# Varying a minibinder against a bacterial DUF1285 protein

The surface this minibinder covers is a patchwork of strands, loops and a short stretch of helix, mixing hydrophobic side chains with charged and polar ones. It belongs to a bacterial DUF1285 domain-containing protein.

Target sequence: MGNETAMGNYEEKAGMKRPSIRVDRDGLWYFQGREIIRKDILSLFYDSLHLDEEGYYIEINGEREYLEVEDTVFLVQGAELVREEAFLIRLNDGTQEQLDLDTLRITKENVPYCLVKEGRFPARFLRLPFYQVAQHAQHDEDTDEYFLLLNGRKYPLQRAS

Starting binder, 63 residues: MKMSREELRREGDRMVEEALRTGRFEGQGAIEAFALALLKRFGPRAAFRFLYEYYEREEEEEQ

The two are predicted to dock like this:
């Protein structure tokens, strides 16, 4: 009796399932166009996040919900060189971790990305945090290339050819 | 001791239906607080059903 709920409507409209959750380029989360404001909900979503070949999803209580993600869920909002040994980066989920320089890539469009959360997710650098890393770069005059030198190892600031 | 996924689903639906019937949420924060409780207890299905149906009612009342 009365099983034509709005729930069934959003799942079956147009014969396709659309994700209820969207994450925009600025890392803001939306439920059907309404921004989600509670940090404890967002924290649960970040803690439940997964990425597979079909996209990002959250998994809570054994239920998966795929997300519509415009670019990346994670953004690097700050970077700091610590003890001349490593960069500590701040993410938009409120956590910090060491930058894995082996994963730092700069696209043809000059957009820098890395992997975060033990390599599980891409993160896009905002402009200032990338400058906070790149300002420590050195220049190899023989090759005309820039690199970071940390703990005796060179990390090229790789631009896609 | 543990409820089955089917039993949790049914209980979640019941809670959503009761919450929509009583309708006492002041502001976006309160709506999200209830949705969080549903997420933790029952998962996304119940929580998103609640949000979807609640916001549908809001749109109708604004008409």
């Amino acid at each position: 009796m009365g099983n034509e709920t709005a729930m069934g409507n959003y799942e079956e409209k147009a014969g396709m399932k659309r994700p209820s959750i969207r994450v925009d380029r600025d890392g803001l989360w939306y439920f059907q166009g309404r921004e989600i404001i509670r940090k404890d909900i967002l924290s649960l979503f970040y803690d439940s996040l997964h990425l597979d070949e079909e996209g990002y999803y959250i998994e809570i209580n054994g239920e998966r919900e795929y997300l519509e993600v415009e670019d990346t869920v994670f953004l690097v909002q700050g970077a700091e060189l610590v003890r001349e040994e490593a960069f500590l980066i701040r993410l938009n989920d409120g956590t910090q971790e060491q930058l894995d320089l082996d994963t730092l890539r700069i696209t043809k469009e000059n957009v820098p990305y890395c992997l975060v959360k033990e390599g599980r997710f891409p993160a896009r650098f905002l402009r200032l945090p990338f400058y906070q890393v790149a300002q420590h770069a050195q220049h190899d005059e023989d090759t005309d290339e820039y690199f970071l030198l940390l703990n005796g190892r060179k990390y090229p600031l790789q631009r896609a050819s | 001791m543990k409820m089955s996924r089917e039993e949790l689903r049914r209980e979640g639906d019941r809670m959503v239906e009761e919450a929509l019937r009583t309708g006492r949420f002041e502001g976006q924060g309160a709506i999200e607080a209830f949705a969080l409780a549903l997420l933790k207890r029952f998962g996304p299905r119940a929580a998103f059903r609640f949000l979807y149906e609640y916001y549908e009612r809001e749109e109708e009342e604004e008409q």

Every structure and binding effect here is computed, and none is measured. Each design makes one or two substitutions in the best binder so far, the incumbent, and is compared with it.

## Ala33Val and Leu36Tyr

The binder carrying Ala33Val and Leu36Tyr is predicted to bind far worse than the starting design. In the binder's second helix, Ala33 grazes target Arg38, while Leu36 rests against target Asp40 and Ile41. The variant cannot be placed reliably. Both replacements are larger, so crowding is plausible, but neither can be singled out.

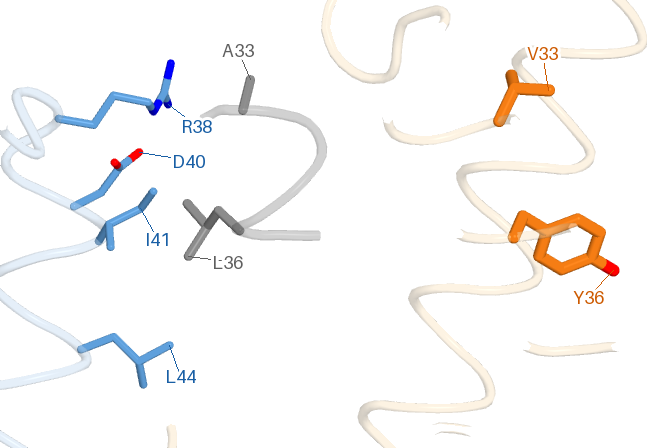
Leu36Tyr and Ala33Val overlaid on the earlier pose near target Arg38, Asp40 and Ile41, with old side chains gray, new ones orange and target residues blue. Each close-up shows one of several predicted models, with close polar atoms joined by dashes; the description keeps to bonds found in a majority of the models.

## Tyr52Arg

Against the incumbent, Tyr52Arg comes out ahead in predicted binding. Tyr52, in the third helix, touches target Tyr10, Phe31 and Gln32. Arginine keeps only Gln32 in this model, while binder Pro44 gains contact with target Glu65. A flexible, charged side chain may suit this partly polar spot, though the contacts do not clearly explain the gain. Arg52 is carried forward.

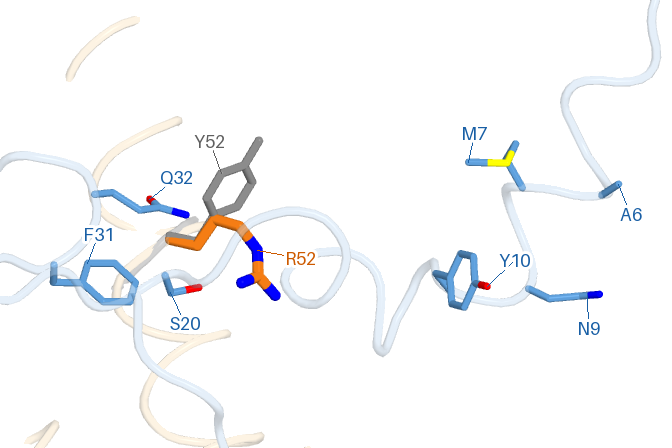
Tyr52Arg with target Tyr10, Phe31 and Gln32.

## Gly29Glu and Arg45Asn

Taken together, Gly29Glu and Arg45Asn appear to favor binding in the model. Where Gly29 only brushes target Arg38, glutamate forms a salt bridge with it and leans on target Ile37. Asn45 keeps the backbone hydrogen bond to target Glu63 and adds a side-chain bond and packing. Either substitution could be responsible, and both join the incumbent.

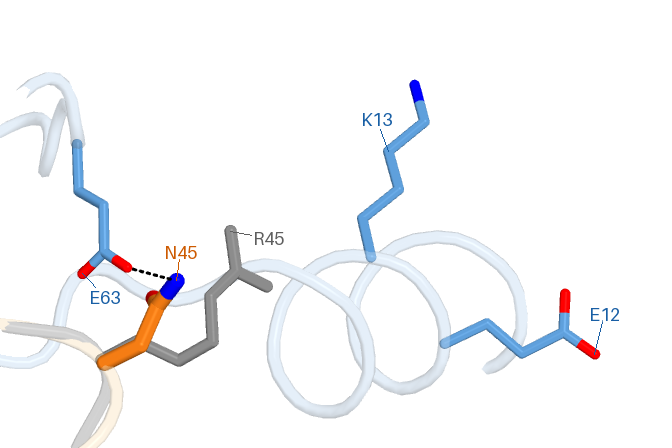
Arg45Asn with target Glu12, Lys13 and Glu63.

## Gln28Met and Glu32Asp

With Gln28Met and Glu32Asp, predicted binding falls far below the incumbent's. Both original side chains hydrogen-bond to a target loop's backbone, Gln28 at Glu35 and Glu32 at Ile37 and Arg38. No dependable pose emerges for the variant. Methionine lacks glutamine's amide and aspartate is shorter than glutamate, so either might loosen that grip.

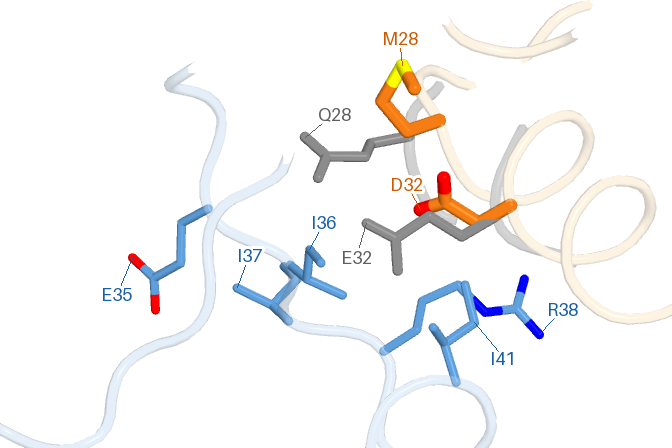
Glu32Asp and Gln28Met with target Glu35, Ile37 and Arg38.

## Ala33Gln and Arg52Ile

The pair Ala33Gln and Arg52Ile ranks far behind the incumbent in predicted binding. Gln33 turns a glancing contact with target Arg38 into a hydrogen bond, and Ile52 touches target Phe31 and Gln32, as Arg52 does in the incumbent. However, binder Gln28 and Glu29 both let go of target Ile37, which may outweigh the new bond.

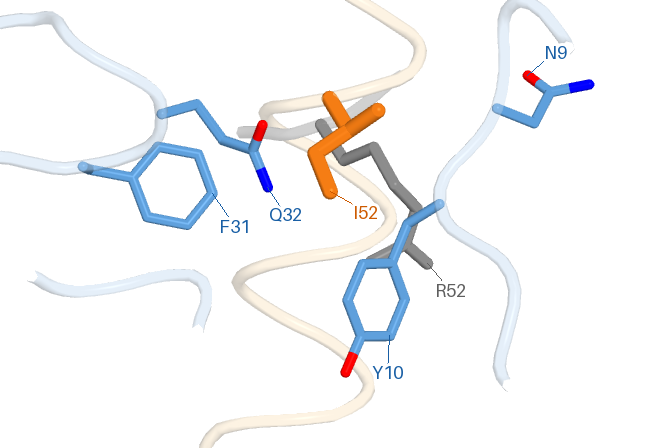
Arg52Ile with target Phe31 and Gln32.

## Leu39Ser

On its own, Leu39Ser appears to weaken predicted binding sharply. Leu39, in the second helix, sits against target Leu44 and Phe45, whereas serine reaches only Leu44. The pose shifts, and binder Leu36 loses target Ile41. A small polar side chain probably covers this hydrophobic patch poorly.

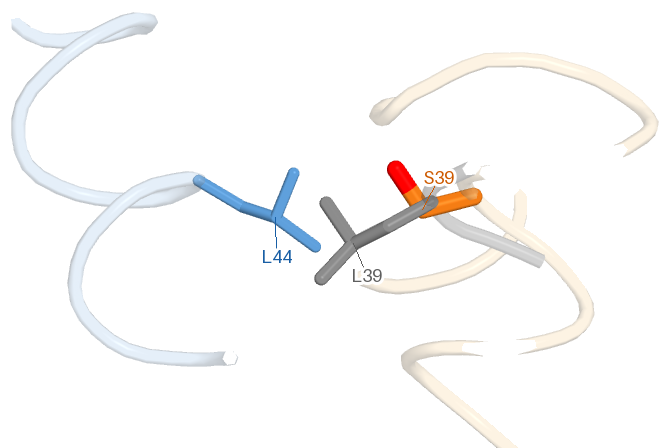
Leu39Ser beside target Leu44, with the old binder overlaid on the new pose.

## Tyr55Arg

The design carrying Tyr55Arg is expected to bind far worse than the incumbent. Tyr55, in the third helix, lies against target Phe31 and Arg34. Arginine instead hydrogen-bonds to the backbone of target Gln32 and brings its positive charge close to Arg34. Lost ring packing and charge repulsion may both contribute.

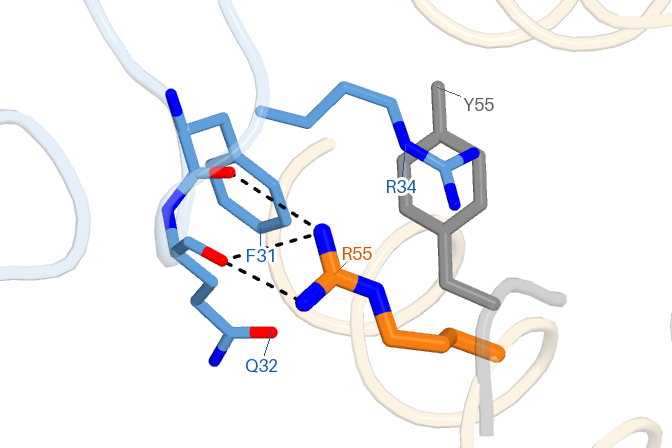
Tyr55Arg with target Phe31, Gln32 and Arg34.

## Leu39Tyr

Set against the incumbent, Leu39Tyr fares far worse in predicted binding. Leucine's fit against target Leu44 and Phe45 gives way to a complex too uncertain to interpret. Alongside the serine result, this suggests a site that prefers a medium-sized, nonpolar side chain.

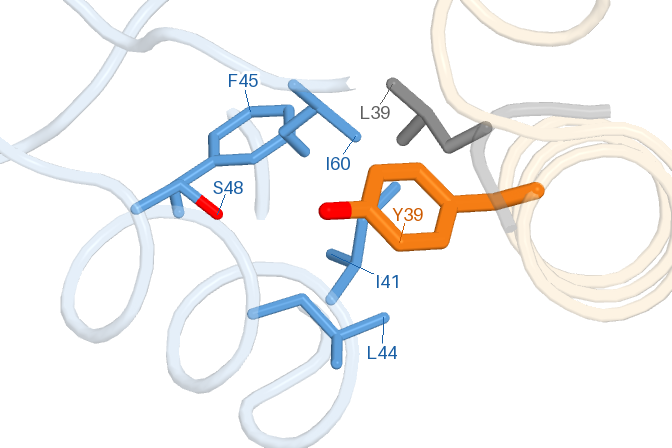
Leu39Tyr with target Ile41, Leu44, Phe45 and Ile60.

## Gly43Tyr and Tyr55Asp

In combination, Gly43Tyr and Tyr55Asp appear strongly unfavorable for modelled binding, leaving no trustworthy pose. Gly43 sits in a binder loop skimming target Ile60, Asn61 and Glu63, where a ring may not fit. Asp55 lacks the ring that covers target Phe31 and Arg34. Either could explain the drop.

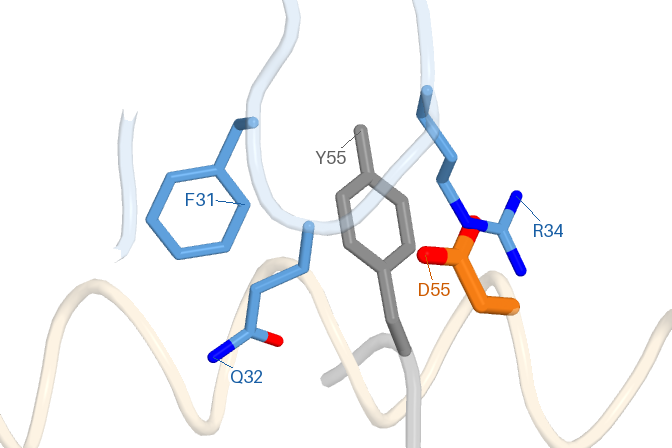
Tyr55Asp overlaid on the earlier pose near target Phe31, Gln32 and Arg34.

## Asn45Pro

The binder with Asn45Pro is predicted to outperform the incumbent. Proline gives up asparagine's hydrogen bonds to target Glu63 but stays in contact with it, and binder Arg9 gains a salt bridge to that glutamate. Binder Gln28 and Ala33 also settle against target Arg34 and Arg38, respectively. Proline often suits a helix's first turn and may steady the third helix here. It is carried forward.

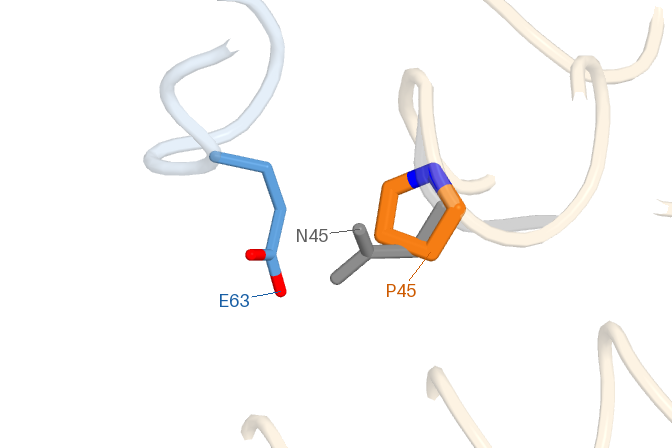
Asn45Pro beside target Glu63.

## Pro45Arg and Arg52Glu

Compared with the incumbent, Pro45Arg with Arg52Glu gives weaker predicted binding. Arg45 trades packing against target Glu63 for a backbone hydrogen bond, and binder Arg9 loses its salt bridge. Glu52 keeps target Gln32 but loses Phe31. The two effects cannot be separated.

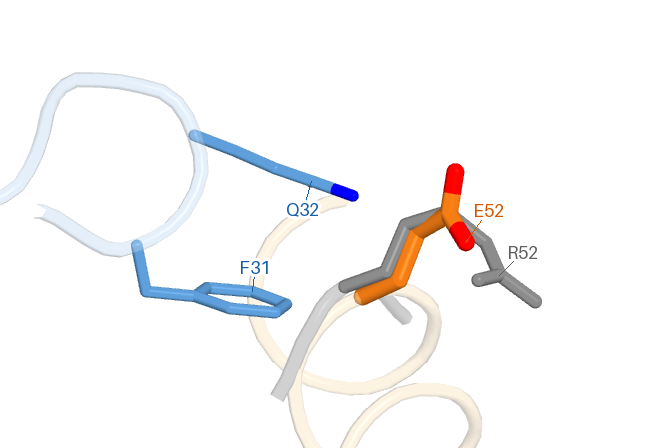
Arg52Glu with target Phe31 and Gln32.

## Leu36Lys

Taken alone, Leu36Lys appears to disfavor binding in the model. Lysine retains leucine's contacts with target Asp40 and Ile41 and adds a salt bridge to Asp40. Elsewhere, binder Glu32 loses target Ile41, and binder Phe48 loses target Phe45. The new charge pair apparently does not repay the lost packing.

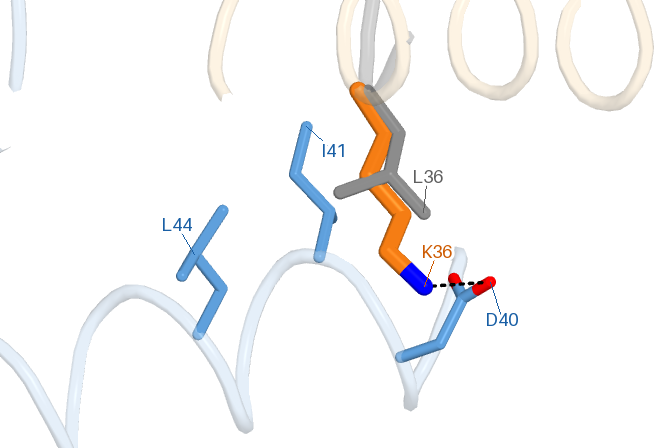
Leu36Lys with target Asp40, Ile41 and Leu44.

## Phe48Arg

Carrying Phe48Arg, the binder is predicted to fall far short of the incumbent. Phe48 reaches from the third helix to target Ser20, Ile21, Phe31, Phe45 and Glu65. Arginine forms a salt bridge with Glu65 but preserves only the Phe31 packing, probably a poor exchange in such hydrophobic surroundings.

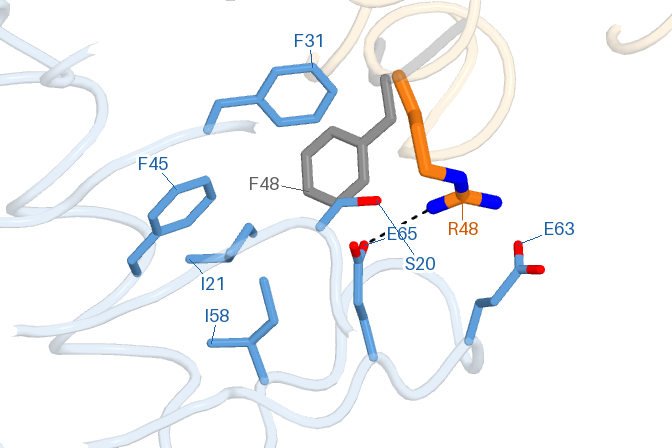
Phe48Arg with target Ile21, Phe31, Phe45 and Glu65.

## Arg41Asn and Pro45Tyr

The pair Arg41Asn and Pro45Tyr stands about level with the incumbent in predicted binding. Binder position 41 loses its backbone hydrogen bond to target Asn61, while binder Leu39 gains one. Tyr45 replaces proline's packing against target Glu63 with a backbone hydrogen bond. These exchanges may balance, and the incumbent stays.

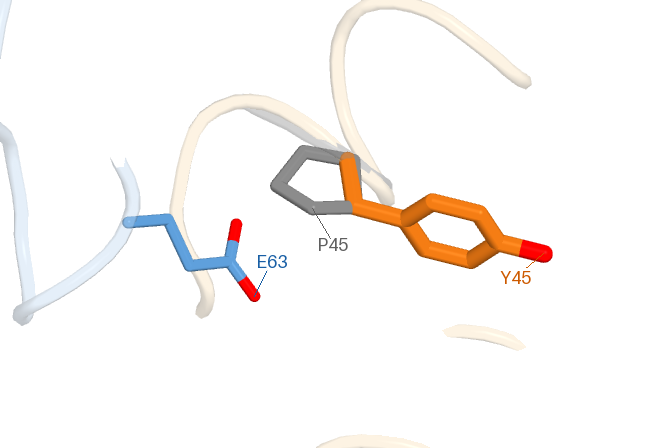
Pro45Tyr beside target Glu63.

## Glu32Lys and Tyr55Leu

Together, Glu32Lys and Tyr55Leu appear to weaken computed binding greatly, and the variant has no reliable placement. Lysine cannot accept the hydrogen bonds that Glu32 takes from the backbone of target Ile37 and Arg38. Leucine lacks tyrosine's flat face for target Phe31 and Arg34. Either loss could matter.

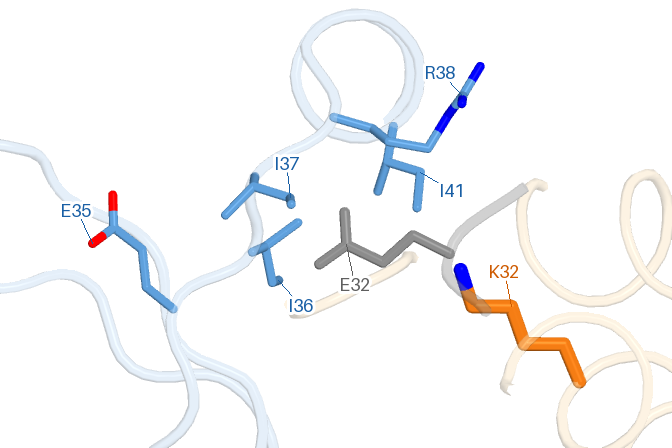
Glu32Lys overlaid on the earlier pose near target Ile36, Ile37 and Arg38.

## Tyr55Glu

The design with Tyr55Glu is expected to bind much more weakly than the incumbent. Glutamate forms a salt bridge with target Arg34, but tyrosine's packing against it and Phe31 disappears, and binder Gln28 loses its hold on the target loop. Since both charges fare badly here, the ring is probably what counts.

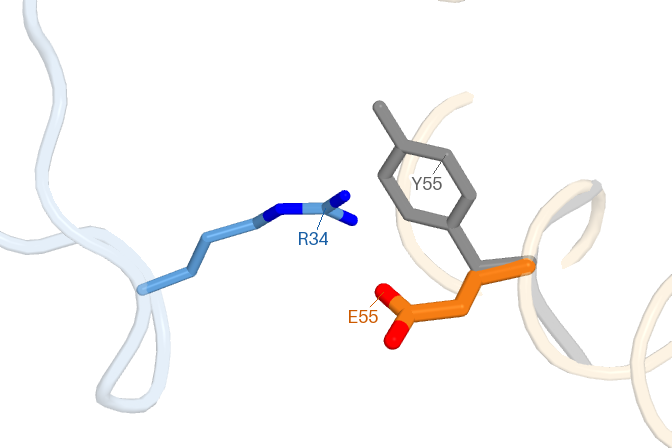
Tyr55Glu beside target Arg34, with the old binder overlaid on the new pose.

## Pro44Leu

Against the incumbent, Pro44Leu is roughly a tie in predicted binding. Leucine keeps proline's contacts with target Ile60, Glu63 and Glu65 and adds Ile58. Binder Gln28 and Lys40 lose hydrogen bonds to the target, perhaps offsetting the extra packing. Pro44 stays.

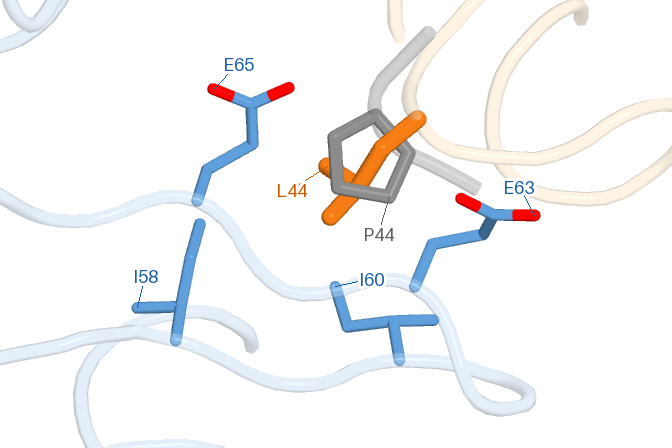
Pro44Leu with target Ile58, Ile60, Glu63 and Glu65.

## Phe48Leu and Glu58Asp

As a pair, Phe48Leu and Glu58Asp appear to reduce predicted binding steeply. Leucine still meets target Ile21, Phe31 and Glu65 but misses Ser20 and Phe45. Asp58 loses glutamate's salt bridge to target Arg34. Both replacements may simply have too little reach.

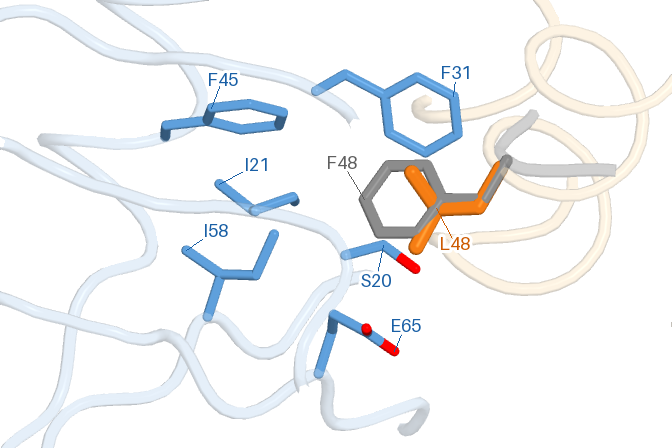
Phe48Leu with target Ser20, Ile21, Phe31 and Phe45.

## Arg5Lys and Phe48Asn

The binder carrying Arg5Lys and Phe48Asn is predicted to underperform the incumbent. Arg5, in the first helix, bonds to the backbone of target Gly62 and pairs with Glu63, while lysine scarcely reaches either. Asn48 exchanges the ring's broad packing for a hydrogen bond to target Glu65. New third-helix contacts with target Phe31 and Gln32 may cushion the loss.

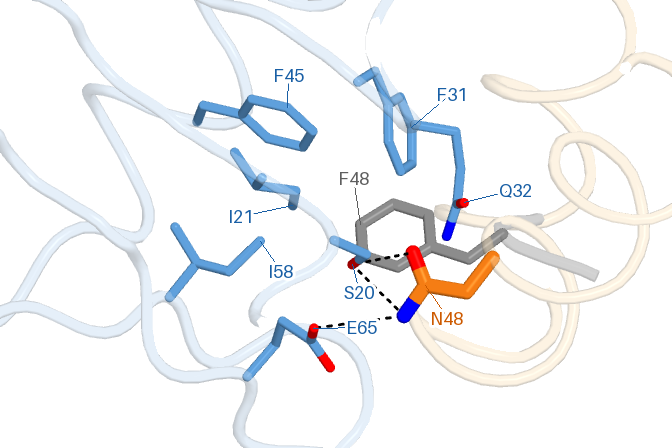
Phe48Asn with target Ile21, Phe31, Phe45 and Glu65.

## Gly29Glu, Arg45Pro and Tyr52Arg together

The best design overall carries Gly29Glu, Arg45Pro and Tyr52Arg, and its predicted binding is far better than the starting design's.

Final sequence: MKMSREELRREGDRMVEEALRTGRFEGQEAIEAFALALLKRFGPPAAFRFLREYYEREEEEEQ

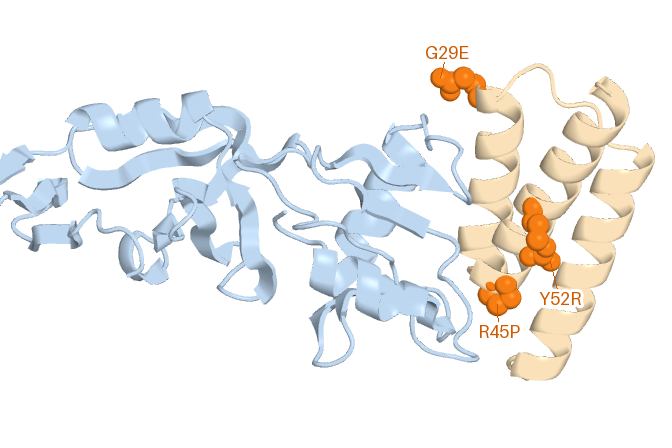
The whole final complex, with the target pale blue, the binder pale orange, and Gly29Glu, Arg45Pro and Tyr52Arg as orange spheres.

## What this target wants from a binder

The predictions favor a well-fitted hydrophobic center: binder Phe48 against target Ile21, Phe31 and Phe45, leucines at binder positions 36 and 39 along the target's helix, and binder Tyr55 against target Phe31 and Arg34. Binder Gln28 and Glu32 supply hydrogen bonds to the target loop's backbone, although they are varied only in pairs.

Around that center, the models favor arginine at binder position 52 and proline at 45, with some latitude at 41, 44 and 45. The best design also pairs binder Glu29 with target Arg38, binder Glu58 with target Arg34, and binder Arg5 and Arg9 with target Glu63, though no design isolates these salt bridges.

The predictions argue against a small polar or bulky aromatic residue at binder position 39, and against trading packing for charge. At binder positions 36, 48 and 55, a substitution that gains a salt bridge still lowers predicted binding.